# Changing a nanobody against a Nocardia Asp23/Gls24 protein

The target was an Asp23/Gls24 family envelope stress response protein from Nocardia, or possibly one domain of it.

Target sequence: MSAPAEAGGSAPVPSSSSILSADEFRGRTTVSERAVRRLAARAACEVDGVAASPEVSARVVGDTAVLRARVPIVYPMPVAAVTDACRDHLMRRTHELSGLVVPRVDIDVSELVNPVEAARSVR

Starting nanobody (VHH): QVQLQESGGGLVQAGGSLRLSCAASGSTISTDTVGWYRQAPGKQREFVAISFGEDTIYAGSVKGRFTISRDNAKNTVYLQMNSLEPEDTAVYYCNVRRGNADYWGQGTQVTVSA

Computed backbone of the complex, before any changes:
Amino acid sequence: MSAPAEAGGSAPVPSSSSILSADEFRGRTTVSERAVRRLAARAACEVDGVAASPEVSARVVGDTAVLRARVPIVYPMPVAAVTDACRDHLMRRTHELSGLVVPRVDIDVSELVNPVEAARSVR
Amino acid sequence: QVQLQESGGGLVQAGGSLRLSCAASGSTISTDTVGWYRQAPGKQREFVAISFGEDTIYAGSVKGRFTISRDNAKNTVYLQMNSLEPEDTAVYYCNVRRGNADYWGQGTQVTVSA
Repeated sequence: MSAPAEAGGSAPVPSSSSILSADEFRGRTTVSERAVRRLAARAACEVDGVAASPEVSARVVGDTAVLRARVPIVYPMPVAAVTDACRDHLMRRTHELSGLVVPRVDIDVSELVNPVEAARSVR
Repeated sequence: QVQLQESGGGLVQAGGSLRLSCAASGSTISTDTVGWYRQAPGKQREFVAISFGEDTIYAGSVKGRFTISRDNAKNTVYLQMNSLEPEDTAVYYCNVRRGNADYWGQGTQVTVSA
């Protein structure tokens, strides 16, 4: 009785054992999951309404990456709009920076941040 | 909730073309991320193409041969497949992603004979 339930029907996610032998056997440039996490976290900060310190996890298989980001959002920004913008930006920007195809990005909102705290960059 | 129905699969000789359709019902998908995936016997489901915003991204193995498109008036997503090869034989699945939610069709078989 499987309806197309959102809770169960995930696309296959390959192994996350990239730390095991990143570049070691290929002798050519390979983008590690750690590098993708750092690229994507910085890219998330470029999105209007994303507060400091988003966290990204990545799984890289071949030339694709699947991302999950925990994103703090500046209150009272429209959460759905910010997360949609962040998703699209991460899909595009991570591809531009890494060459990997990013067919899926999941966004979880980690917290809503007080604007005073989010705007702590002083001139 | 979105329900998806693929069609347009079938048997075709190598070098041929097919156009797959994915009709969506239940709600409009014009602003969702849409995509195509495929699964060959004994293999894991693999990414083929996605469309989001004004961008499209393709798997390397199909780039230049396959084109994803939408017809928002018909609430339908297409995959134009040209220069088909036997290695393209698979069940093709339509995917709609809205936020973190996935919606999948039941799949349509594409068989490419030598």

The site on the target spanned a helix carrying R87, D88, M91 and R92, a nonpolar loop from V101 to P103, and a strand from R104 to D108. Numbering ran sequentially along each chain, with no antibody scheme. None of these binders was made or assayed: structures and outcomes alike were computed.

## 1. F52H

Binder F52, in CDR2, rested against D88 and M91 of the target helix. With histidine there, the modelled interface improved, and this mutant became the incumbent. H52 kept the M91 contact and hydrogen-bonded to D88, suggesting that a polar ring better suited the neighbouring acid.

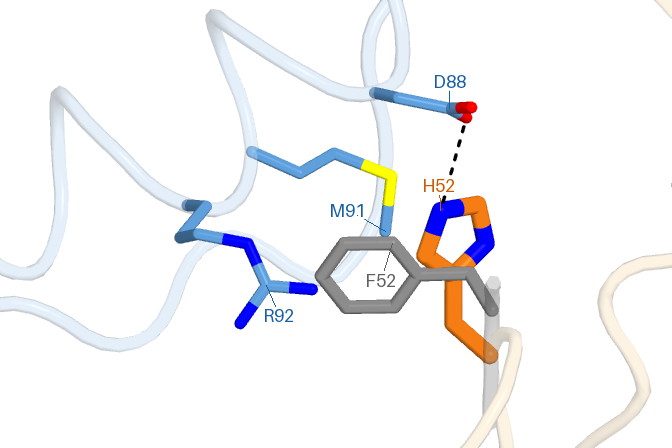
F52H, with the old side chain gray, the new one orange, and target D88, M91 and R92 blue. The close-ups each come from a single predicted structure, whose polar contacts are dashed; the text follows the consensus of the predictions, so the two can differ.

## 2. R97E

In CDR3, binder R97 hydrogen-bonded to the backbone of target P103 and lay against target R104, despite their like charges. Reversing its charge made the modelled interface deteriorate sharply, and the incumbent stayed. No reliable pose emerged; arginine's reach and hydrogen bonding may have outweighed any repulsion.

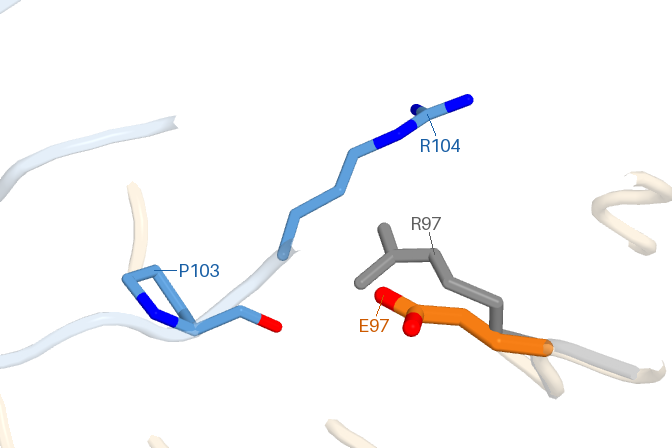
R97E laid onto the incumbent's pose, beside target P103 and R104.

## 3. N100R

Binder N100, also in CDR3, touched target D106 and hydrogen-bonded to R87, D108 and the I107 backbone. The modelled interface deteriorated greatly with arginine, so N100 was retained. The mutant could not be placed with confidence, perhaps because a long cation beside target R87 could not reproduce the compact amide's bonds.

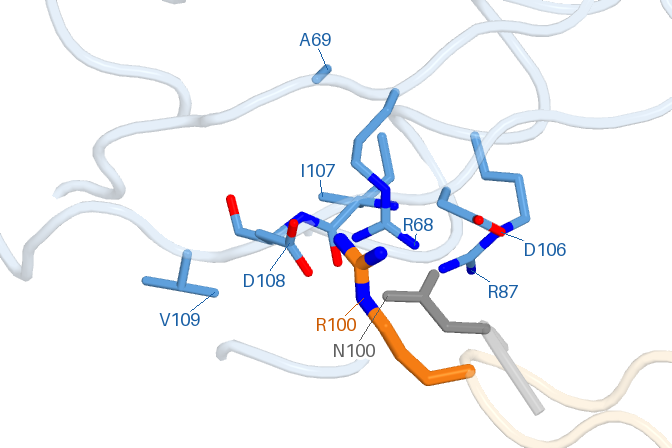
N100R on the incumbent's pose, with target residues including R87, D106, I107 and D108.

## 4. I57F

Binder I57, in CDR2, leaned on target V101. Phenylalanine improved the modelled interface and was carried forward. The pose shifted: F57 met target H95 as well as V101, and binder framework residue F47 gained contact with target T64. The larger ring probably helped by spanning helix and loop.

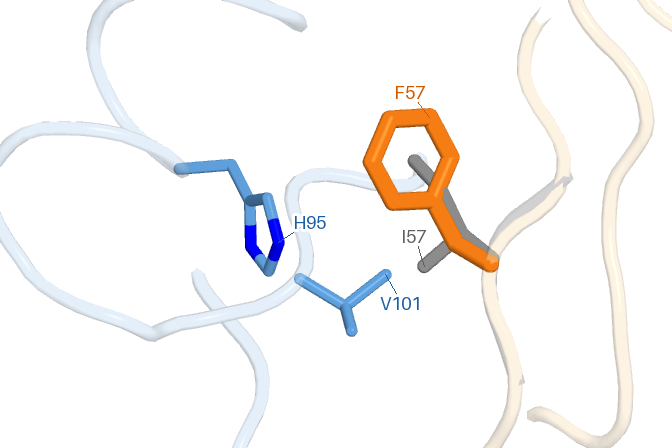
I57F near target H95 and V101, with the old binder laid onto the new pose.

## 5. F57H and Y58W

This mutant changed binder F57, seated against target H95 and V101, and binder Y58, which grazed target D63 and V101. The modelled interface held about level, and neither change was kept. H57 retained both partners, while W58 only brushed V101. Another ring seemed acceptable at 57, though the changes could have offset each other.

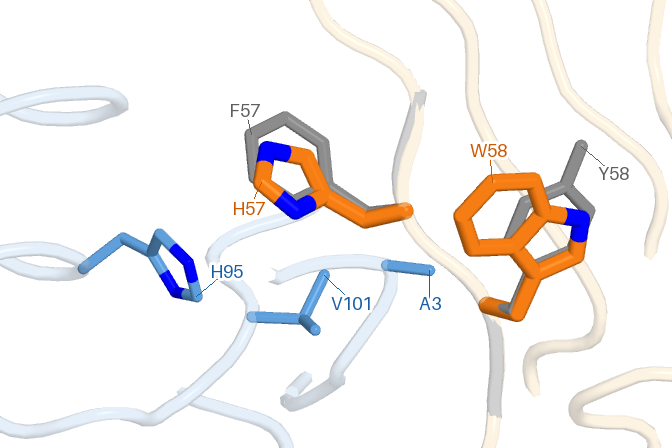
F57H and Y58W with target A3, H95 and V101, the old binder overlaid on the new pose.

## 6. I50V and G99F

Binder I50, in CDR2, contacted target P103, while the backbone of binder G99, in CDR3, hydrogen-bonded to target R87. Changing both caused a large deterioration in the modelled interface, and the pair was dropped. No dependable pose remained. Lost packing at 50 or crowding at 99 was plausible, but their effects could not be separated.

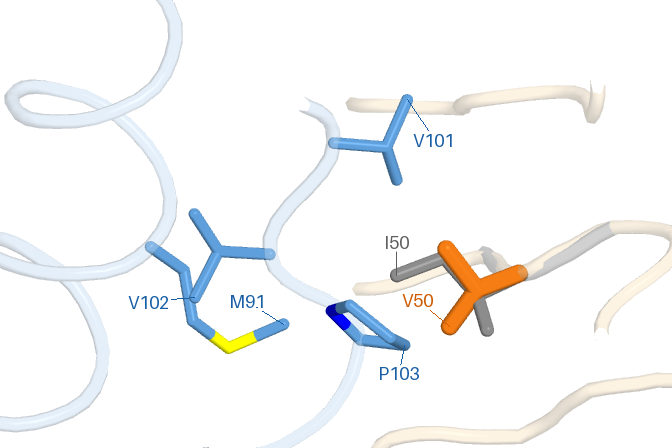
I50V laid onto the incumbent's pose, near target M91, V101, V102 and P103.

## 7. R97F

Phenylalanine replaced binder R97, which lay along target R104 and bonded to the P103 backbone. The modelled interface deteriorated severely, leaving the incumbent in place. The mutant's placement was uncertain; a nonpolar ring apparently could not stand in for a flexible hydrogen-bond donor.

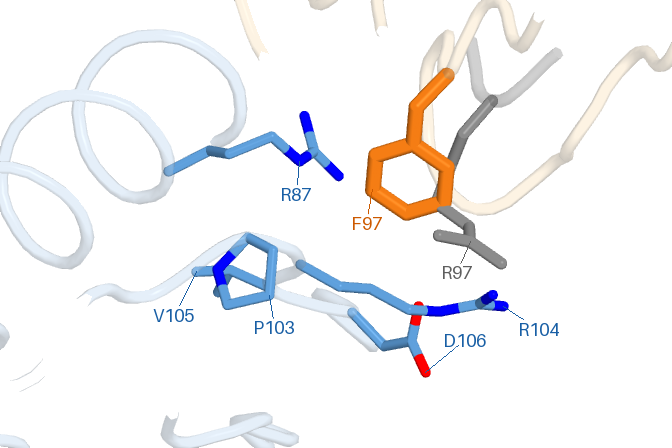
R97F among target R87, P103, R104, V105 and D106.

## 8. T33S and I50M

Binder T33, in CDR1, skimmed target M91, and binder I50 sat against target P103. Together, the changes improved the modelled interface, giving a new incumbent. S33 made no persistent target contact, whereas M50 reached both M91 and P103. The added nonpolar packing offered a possible explanation, but this mutant alone could not assign credit.

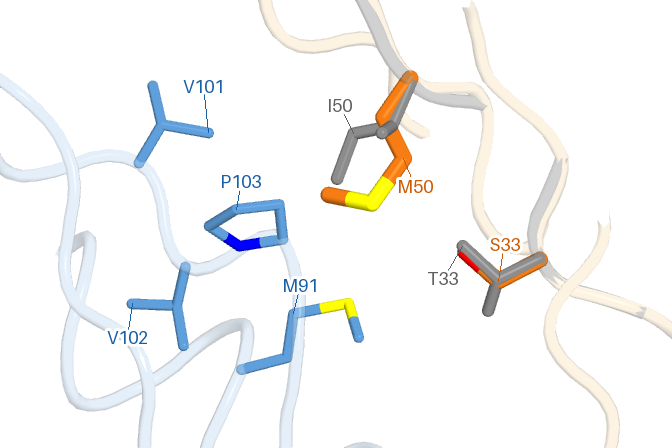
I50M and T33S with target M91, V101, V102 and P103, the old binder overlaid on the new pose.

## 9. M50I

Binder M50, touching target M91 and P103, was returned to isoleucine while S33 remained. The modelled interface was essentially unchanged, and the incumbent kept M50. I50 contacted only P103, and binder R97 no longer sat near the like-charged target R87. Methionine's extra reach thus looked dispensable, hinting that T33S had contributed to the earlier gain, though the contacts did not explain how.

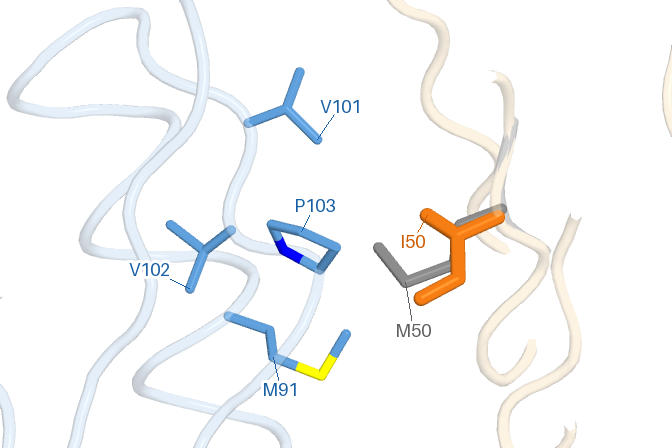
M50I beside target M91, V101, V102 and P103.

## 10. D102Q

Binder D102, in CDR3, formed a salt bridge with target R104. Glutamine made the modelled interface deteriorate steeply and was discarded. No trustworthy pose was found, plausibly because a neutral amide could not balance the arginine's charge.

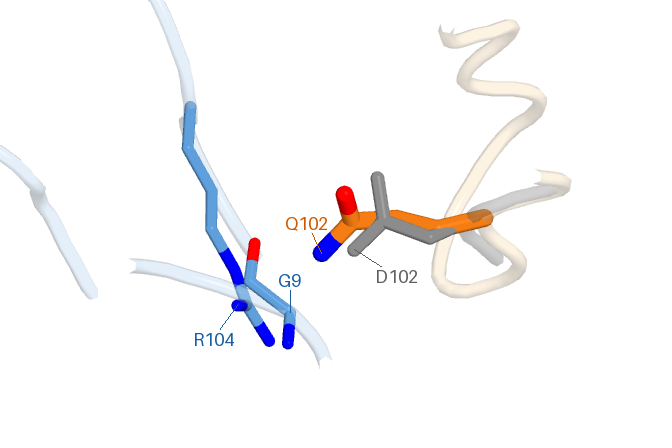
D102Q laid onto the incumbent's pose, with target G9 and R104.

## 11. F57N

Asparagine replaced the binder's F57 ring, which rested on target H95 and V101. A large deterioration of the modelled interface followed, so F57 stayed. In a shifted pose, N57 hydrogen-bonded to the backbone of target P76, and binder R97 was no longer close to target R87. The new bond apparently could not repay the lost packing.

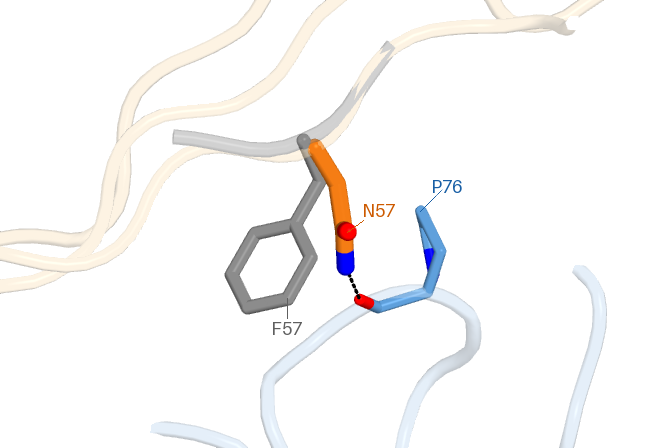
F57N and target P76, with the old binder laid onto the new pose.

## 12. F57Y

This change added a hydroxyl to binder F57 where it met target H95 and V101. The modelled interface neither improved nor deteriorated appreciably, and the incumbent stood. Y57 kept the same partners, suggesting that the ring did the work.

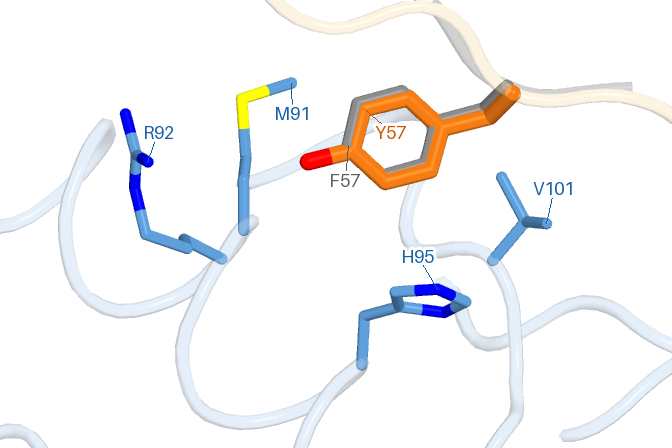
F57Y with target M91, R92, H95 and V101.

## 13. D102T

Threonine took the place of binder D102, the salt-bridge partner of target R104. The modelled interface deteriorated heavily, and aspartate was kept. Like glutamine, threonine gave no reliable pose, which pointed to lost charge more than side-chain size.

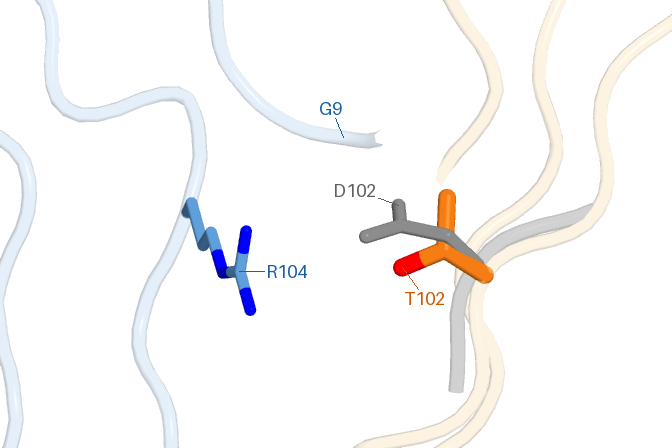
D102T overlaid on the incumbent's pose, with target G9 and R104.

## 14. R97W

In this incumbent, binder R97 lay against target R104, sat near R87 and formed a salt bridge with D106. With tryptophan, the modelled interface deteriorated greatly, and the change was rejected. Yet W97 contacted target R87, M91, R104 and V105, and binder N100 gained a backbone hydrogen bond to R104. Broad packing seemingly could not replace arginine's polar interactions, consistent with R97E and R97F.

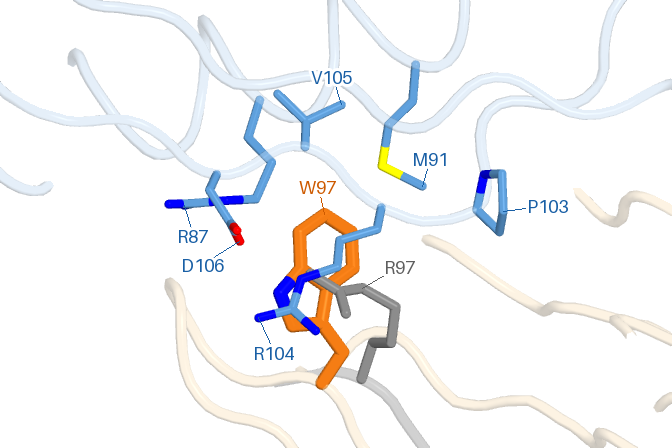
R97W among target R87, M91, P103, R104, V105 and D106.

## 15. G99N

Binder G99, whose backbone bonded to target R87, received an amide side chain. The modelled interface deteriorated, so glycine remained. N99 only grazed target D84, R87 and V105. Elsewhere, binder H52 gained packing against target D88, binder M50 lost target M91, and binder R97 was no longer near target R87. A side chain here may have disturbed the loop's close approach to the helix.

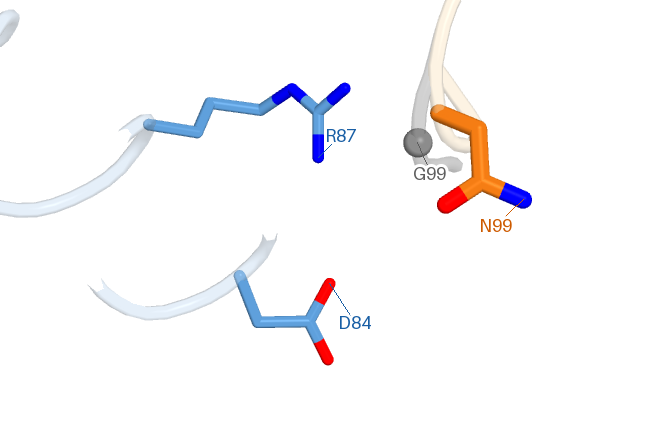
G99N beside target D84 and R87.

## 16. A59H and D102S

Binder A59, in CDR2, lightly touched target D63, while binder D102 paired with target R104. The modelled interface deteriorated sharply when both were changed, and neither change was adopted. The pose could not be established. Loss of the salt bridge fitted the other D102 mutants, although H59 might also have contributed.

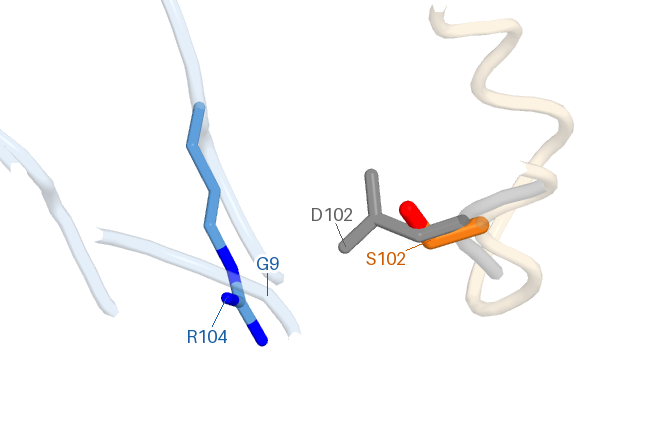
D102S laid onto the incumbent's pose, with target G9 and R104.

## The final design

The overall best was mutant 8, carrying T33S, I50M, F52H and I57F. Its modelled interface was greatly improved over the start and was predicted with confidence.

Final sequence: QVQLQESGGGLVQAGGSLRLSCAASGSTISTDSVGWYRQAPGKQREFVAMSHGEDTFYAGSVKGRFTISRDNAKNTVYLQMNSLEPEDTAVYYCNVRRGNADYWGQGTQVTVSA

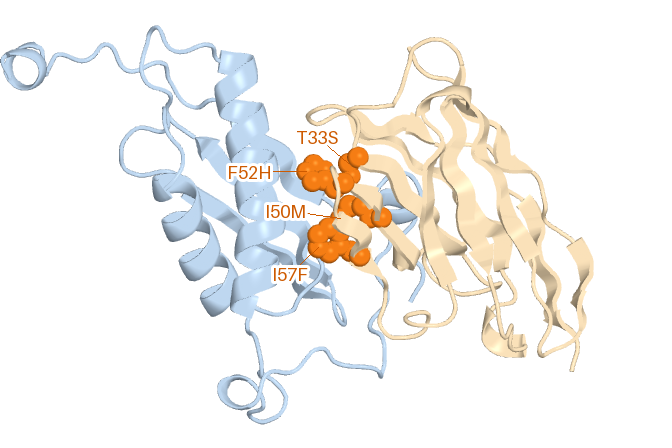
The final complex, with the target pale blue, the binder pale orange, and side chains that differ from the start as orange spheres.

## What this target wanted from a binder

In CDR3, the predictions favored precise polar chemistry: arginine at 97 by target R104 and D106, glycine at 99 against target R87, asparagine at 100 linking target R87 to the I107 backbone, and aspartate at 102 opposite target R104.

Along the helix and loop, they favored a hydrogen-bonding histidine at binder position 52, facing target D88 and M91, and an aromatic ring at 57, phenylalanine or tyrosine, across target H95 and V101. Binder F47 and either methionine or isoleucine at 50 covered target P103. Serine at binder position 33 may have helped indirectly.

The predictions argued against neutralizing binder D102, making R97 acidic or aromatic, putting arginine at 100, adding a side chain at 99, or trading the ring at 57 for a small amide.